# Fitting a nanobody to an ABM domain

A surface that mixes hydrophobic and charged side chains poses a chemical problem for a binder. Covering nonpolar groups is favorable, but it also strips water from nearby charges, which then need new partners. The site considered here, on an ABM domain-containing protein from Chloroflexota, presented such a mixture across helices, strands and loops. The binder was a 121-residue nanobody (VHH).

Target sequence: MFHVQRVFKSKPGKVREVATLAHRAAQNYSSAGQREDGFRVYFNIGTTPGEKNIVVLSWTADSLESVFRAENDVPKQNVKIWKALVSLTEENWIEFDEFLTPDKMVEVDDIIDSV

Starting nanobody: QLQLVESGGGLVQAGGSMRLSCAASGTILPYTMGWHRQAPGKQRELVARIDDMFLDLDDSVKGRFTISRDNTKNTVYLQMNSLKVEDTAVYYCAAGSLFRRQSPKDRYDYWGQGTQVTVSS

The predicted pose of the binder on its target:
Amino acid sequence: MFHVQRVFKSKPGKVREVATLAHRAAQNYSSAGQREDGFRVYFNIGTTPGEKNIVVLSWTADSLESVFRAENDVPKQNVKIWKALVSLTEENWIEFDEFLTPDKMVEVDDIIDSV
Amino acid sequence: QLQLVESGGGLVQAGGSMRLSCAASGTILPYTMGWHRQAPGKQRELVARIDDMFLDLDDSVKGRFTISRDNTKNTVYLQMNSLKVEDTAVYYCAAGSLFRRQSPKDRYDYWGQGTQVTVSS
């Protein structure tokens, strides 16, 4: 199981617009059956500790292939959303992290005793 | 090091169709994949791009070209329909990392060698 984050650095004053567009883009994929409904959008407009002008779209996937399957008929509105995002953001990137399941854990006492 | 190999180019009559393929040597998941073209005496230009959520097409090819990908084959496709003589160019596949960089500018880091597309009248 993977946690996936698409991150946008918004131009100053555009965080809520960028967050709204990211939410709609994810919703369009969910409605097309191409992504699970488990997405969330977070933002930092400068009133929360952390890097300002950040929008994070996050979701989980059982496999990386399920995120990017060949049934990649990009919803028509997402083409338009991308054009708007280009004008409202300074950069964007993606991050992948695997969930730490019990079978991937190591014994804590072994770690502690080795240092 | 991602290696990219284009295929599917050749000679086609105007009004015809052609499909280009770009096979990557590894996963394309963390990349923006793009098709660029360079006609004789012209600068290389972006034709189409696709990533995990979005695609974009140059206005000159909207309605005629379609970009798609198959992540299980690490391959990106450019379907070209209603071809015109002005579509004649060398077509390059490119990949730009979606990982965050210390110099955060969108750019294409890896390039194929190109495939010639020639549209005859």

All structures and changes in binding were predicted by computer, and none was measured at the bench. Each variant was made from, and compared with, the best design at that point, called the parent sequence. Numbering runs sequentially along each chain and follows no antibody scheme.

## CDR2 and the target's Arg6

In silico, Asp51Pro was expected to lower affinity sharply. Binder Asp51 had formed a salt bridge with target Arg6, and the variant could not be placed reliably on the target. Proline removes the charge and constrains the backbone, and either effect could have been responsible.

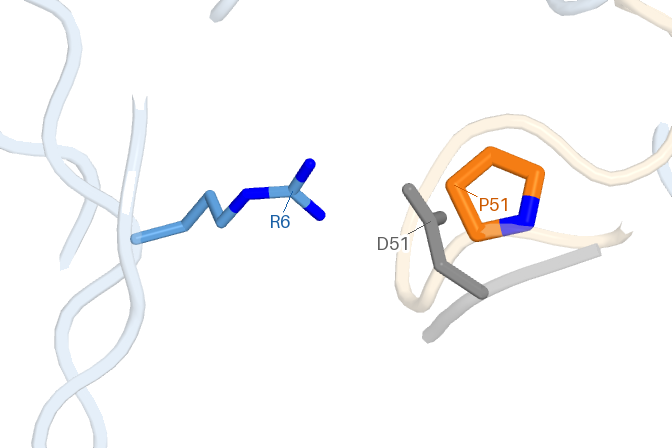
Asp51Pro laid onto the parent's pose near target Arg6, with the old side chain gray, the new one orange and the target's residues blue. Throughout, dashed lines are the polar contacts of just the one model drawn; the text goes by what most predictions agree on, which may be fewer bonds.

Variant Arg49Val behaved in the model as a binder equivalent to the parent sequence and was not retained. Binder Arg49 had rested against target Trp82, close to the like charge of target Arg6, whereas valine only grazed Trp82. Reduced repulsion may have offset reduced packing.

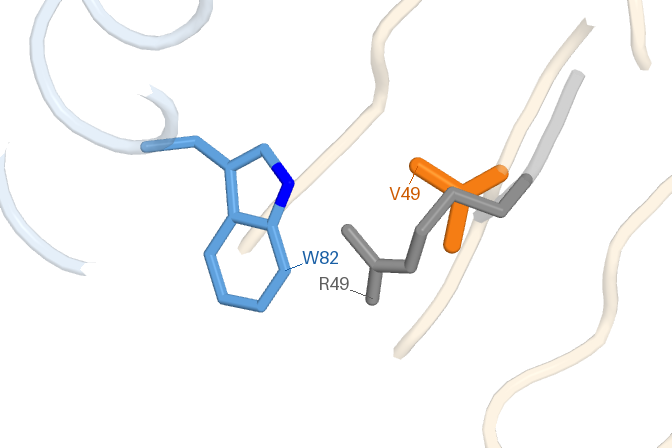
Arg49Val beside target Trp82.

Against the target, the Asp52Asn variant was predicted to perform better, and it became the parent sequence. Binder Asp52 had paired with target Arg6 and touched target Ile94. Asparagine instead hydrogen-bonded to Arg6 and lay against target Phe68. With binder Asp51 next door, a further negative charge may have been unnecessary. In the binder's CDR3, Arg101 also replaced Arg100 as the partner of target Glu51.

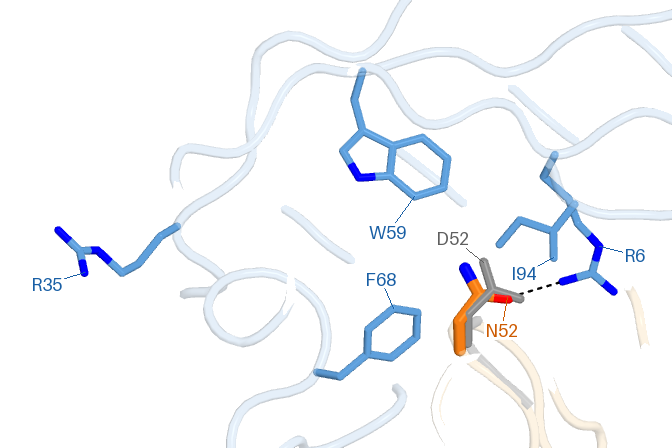
Asp52Asn among target Arg6, Phe68 and Ile94.

## CDR2 along the target's helices and loops

For predicted binding, Ile50Leu was strongly detrimental. Binder Ile50 had packed against target Val74, which leucine scarcely reached, and binder Asp56 lost its packing against target Lys83. Because the two side chains are isomers, the penalty probably reflected how their shapes fitted this version of the loop.

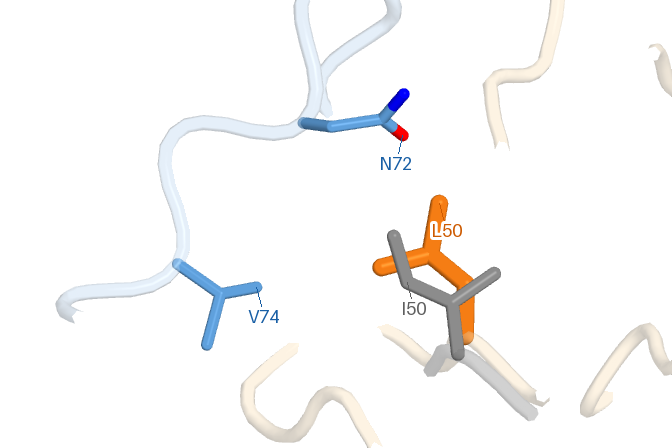
Ile50Leu near target Asn72 and Val74.

Computationally, the binder carrying Phe54Val bound very unfavorably compared with the parent sequence. The phenyl ring had nestled among target Arg6, Phe8, Ala25, Asn78, Trp82 and Leu85, of which valine reached only Trp82. A small hydrophobic side chain apparently could not fill this pocket.

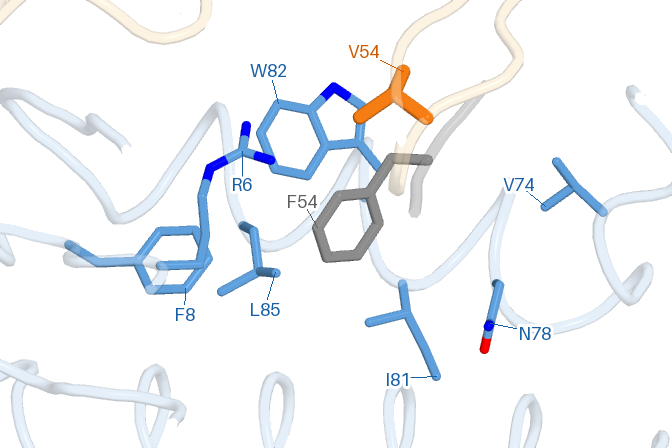
Phe54Val among target Arg6, Phe8, Trp82 and Leu85.

With Ile50Trp, predicted affinity worsened greatly. Where isoleucine had met target Val74, tryptophan lay against target Arg69, Glu71 and Asn72, and binder Met53 exchanged its backbone hydrogen bond to target Asn78 for one to target Tyr29. The bulky ring seemed to gain its contacts by unsettling the loop.

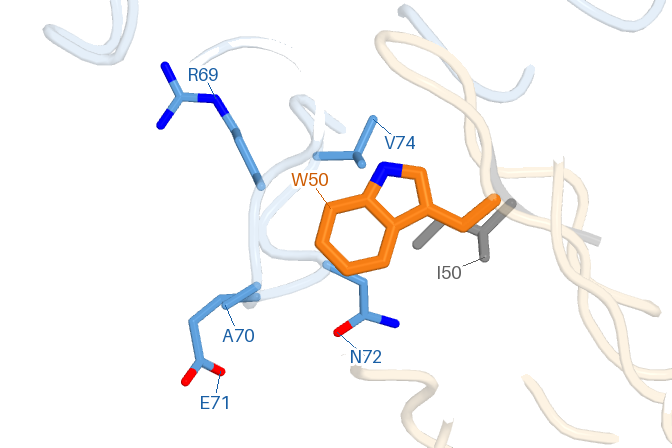
Ile50Trp beside target Arg69, Glu71, Asn72 and Val74.

In silico, Leu57Tyr was expected to leave affinity about the same, and the parent sequence stood. Both side chains only brushed target Lys83, suggesting a peripheral position where an aromatic ring had little to engage.

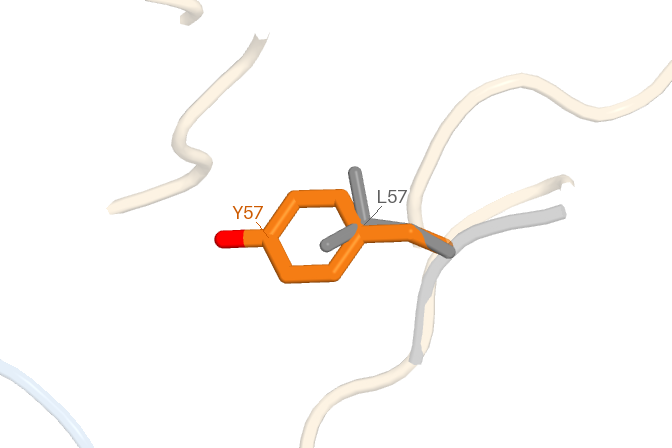
Leu57Tyr, with no target residue near enough to be drawn.

Variant Ile50Gln/Asn52Ser/Asp56Asn behaved in the model as a severely compromised binder. The original residues had engaged target Val74, Arg6, Phe68, Trp82 and Lys83, but no dependable complex emerged for the variant. Placing a polar group beside Val74 and removing the charge that paired with Lys83 were both plausible costs, although the mutations could not be judged separately.

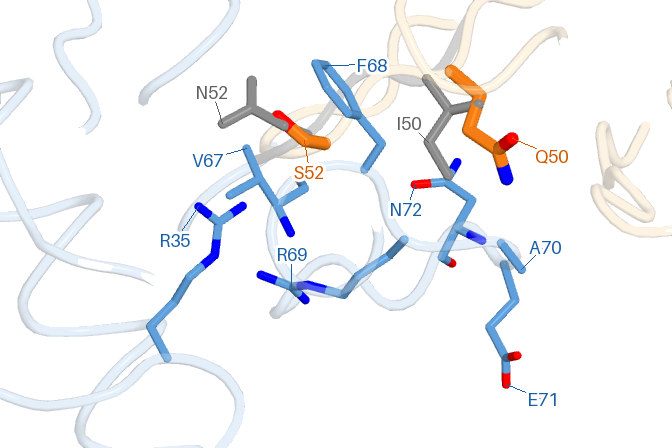
Ile50Gln and Asn52Ser near target Val67, Phe68 and Asn72.

## Both loops around target Trp82 and Val86

Against the target, the Leu98Tyr/Arg101Lys/Pro104Trp variant was predicted to perform far worse than the parent sequence. In the binder's CDR3, Leu98 had made backbone and packing contacts with target Ile94, Arg101 had formed salt bridges with target Glu51 and Glu91, and Pro104 had sat against target Trp82, Val86, Thr89 and Glu90. The variant had no convincing bound arrangement. The larger rings may have crowded the interface, but no single mutation could be blamed.

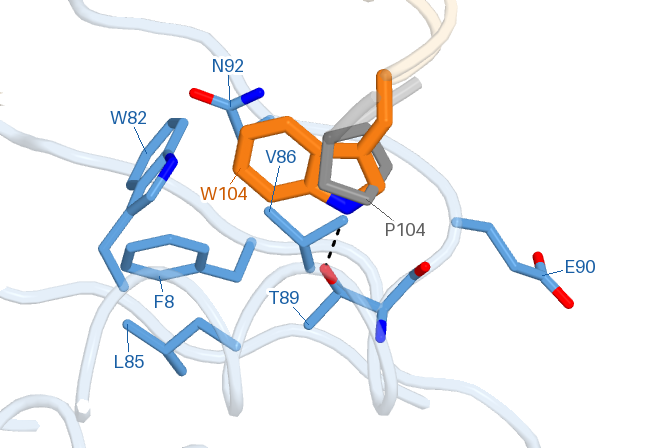
Pro104Trp among target Trp82, Val86, Thr89 and Glu90.

For modelled binding, Phe54Glu was highly detrimental. With the ring gone from the pocket lined by target Phe8, Trp82 and Leu85, the binder's placement became uncertain. Burying a carboxylate there probably cost more than nearby target Arg6 could repay.

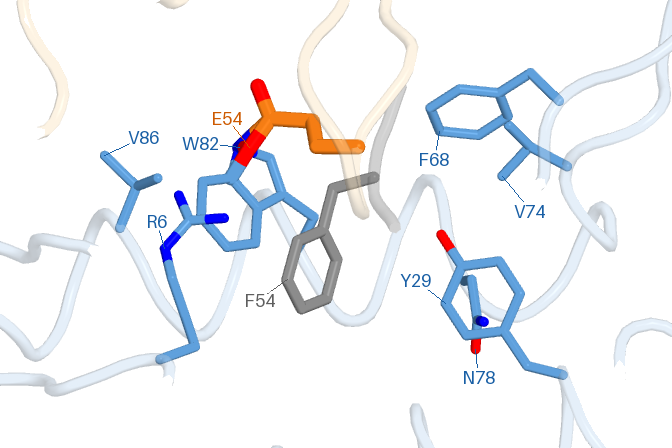
Phe54Glu with target Arg6, Asn78 and Trp82.

Computationally, the binder carrying Lys105Glu bound comparably to the parent sequence, which was kept. Lysine had leaned on target Val86, and glutamate hardly touched it. Tolerance of a charge reversal suggested that this side chain contributed little.

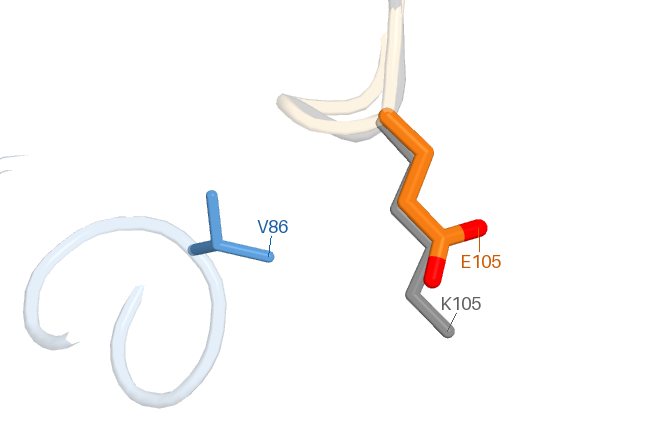
Lys105Glu beside target Val86.

With Phe54Tyr, predicted affinity fell steeply. Phenylalanine had fitted between target Phe8, Ala25, Trp82 and Leu85, yet the added hydroxyl left no trustworthy complex. Taken with valine and glutamate, this implied that the pocket required a large, wholly nonpolar side chain.

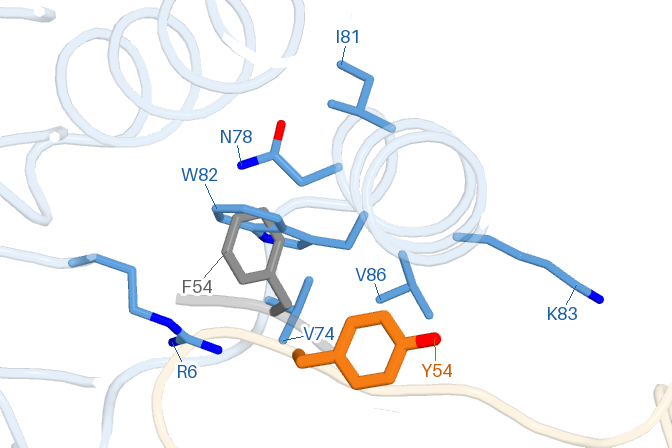
Phe54Tyr with target Arg6, Asn78, Ile81 and Trp82.

## CDR3 at the target's glutamates

In silico, Arg101Leu was expected to lower affinity substantially. Despite the nearby like charge of target Lys9, binder Arg101 had bridged target Glu51 and Glu91 while lying against target Trp93. The leucine variant found no well-defined position, perhaps because it offered nothing to the carboxylates.

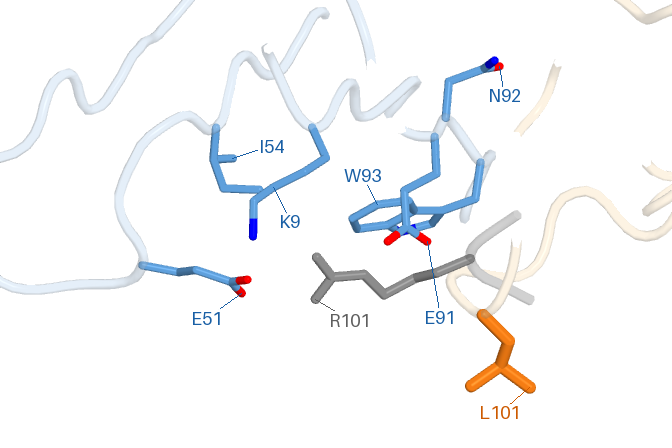
Arg101Leu among target Lys9, Glu51, Glu91 and Trp93.

Variant Arg101Tyr behaved in the model as a much poorer binder. Tyrosine lost the arginine's salt bridges and made no consistent target contact. Binder Gln102 also lost its backbone hydrogen bond with target Asn92, and binder Pro104 left target Trp82, so the disturbance appeared to spread along CDR3.

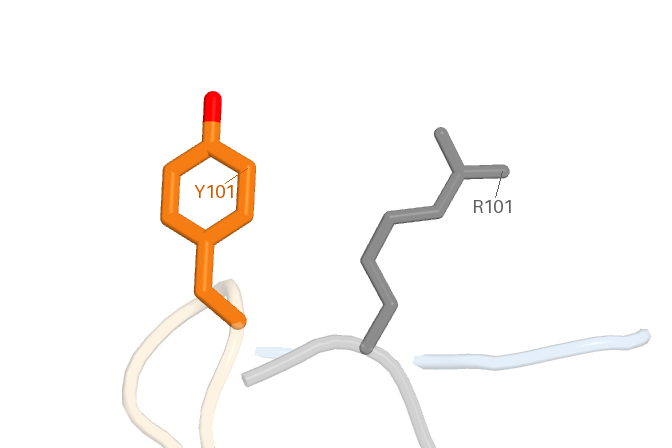
Arg101Tyr, with the parent binder laid onto the variant's pose and no target residue near enough to be drawn.

## CDR2 and CDR3 across the site

Against the target, the Ile50Leu/Asn52Gly/Phe99Leu variant was predicted to perform better, and it became the parent sequence. Direct contacts did not explain the gain. Binder residue 52 gave up its hydrogen bond to target Arg6, residue 99 traded packing against target Phe96 for a glancing contact with target Ile94, and Leu50 only skimmed target Val74. In CDR1, however, binder Leu29 gained contact with target Glu65, and binder Pro30 with target Phe68 and Ile94.

Ile50Leu had been strongly unfavorable alone, so its companions either accommodated or outweighed it. Glycine may have let CDR2 settle differently, but no variant isolated that effect.

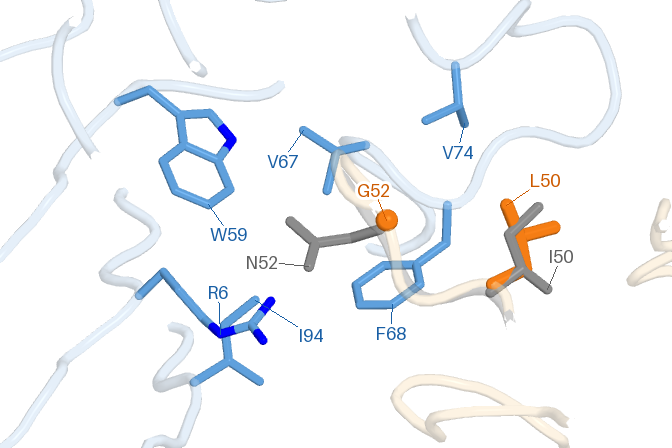
Ile50Leu and Asn52Gly among target Arg6, Val67, Phe68 and Val74.

For predicted binding, Arg101Gly was detrimental. The salt bridges to target Glu51 and Glu91 gave way to a faint contact with Glu91. Binder Arg100 stepped in at target Glu51 and Trp93, which may explain why the penalty was milder than with leucine or tyrosine, although the parent sequence also differed.

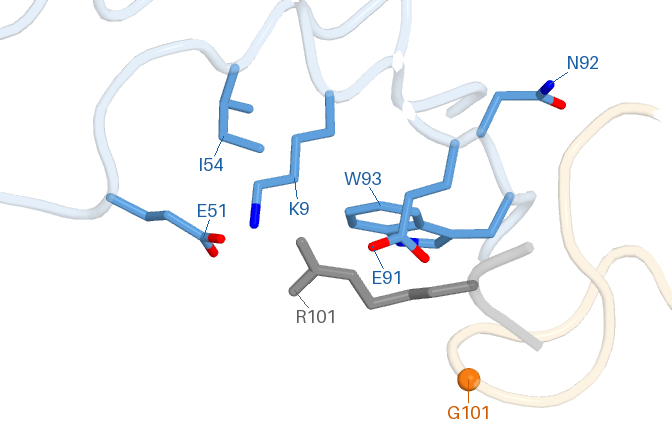
Arg101Gly near target Lys9, Glu51, Glu91 and Trp93.

Computationally, the binder carrying Arg49Gly bound favorably compared with the parent sequence, and the mutation was kept. In this background the arginine only grazed target Trp82, and glycine made no lasting contact. Elsewhere, binder Leu57 gained a backbone hydrogen bond to target Lys83. Since valine had been neutral in the starting design, the benefit may have depended on glycine's flexibility or on the altered loop, beyond simple removal of a charge.

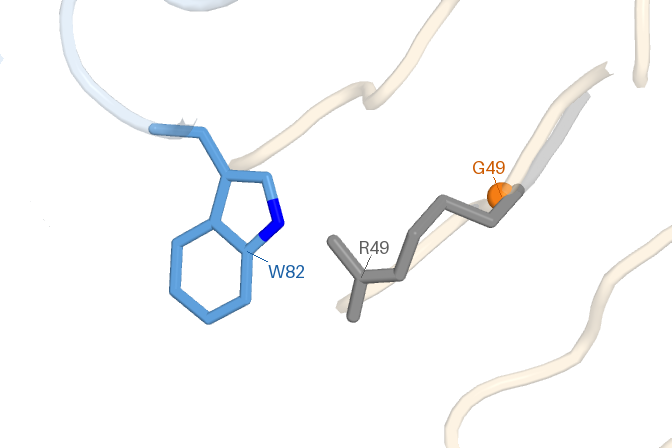
Arg49Gly beside target Trp82.

## The interface as a whole

The best design carried Arg49Gly/Ile50Leu/Asp52Gly/Phe99Leu relative to the starting nanobody. It ranked far above the start in predicted binding, and its interface was modelled with confidence.

Final sequence: QLQLVESGGGLVQAGGSMRLSCAASGTILPYTMGWHRQAPGKQRELVAGLDGMFLDLDDSVKGRFTISRDNTKNTVYLQMNSLKVEDTAVYYCAAGSLLRRQSPKDRYDYWGQGTQVTVSS

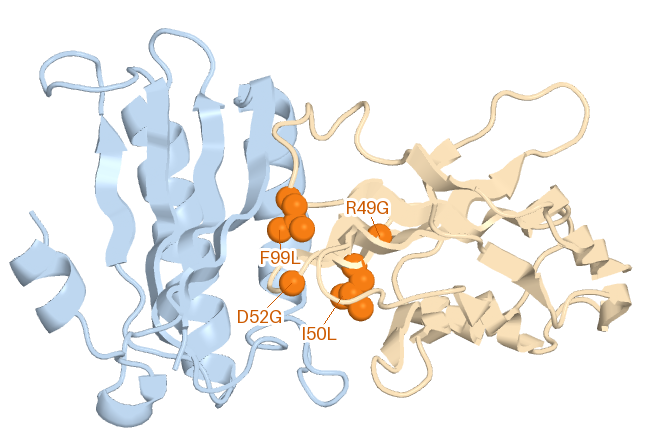
The whole final complex, with the target pale blue, the binder pale orange and the side chains that differ from the start as orange spheres.

The predictions favored a hydrophobic CDR2 core flanked by complementary charges. Binder Phe54 filled the pocket formed by target Phe8, Ala25, Trp82 and Leu85, and binder Asp51 paired with target Arg6. Binder Met53 and Leu55 added nonpolar packing, and binder Asp56 paired with target Lys83, although these were never varied individually. Binder position 50 favored a medium aliphatic side chain, with leucine packing against target Val74 in the final complex but succeeding only alongside other mutations. The best design had glycine at binder positions 49 and 52.

In CDR3, the predictions favored arginine at binder position 101, facing target Glu51 and Glu91. The loop was further held by backbone hydrogen bonds from binder Leu98 and Gln102 to target Ile94 and Asn92, respectively. Binder positions 57 and 105 tolerated the replacements tried. The changes to avoid in the binder were proline at 51, tryptophan at 50, a smaller or more polar side chain at 54, and loss of the arginine at 101.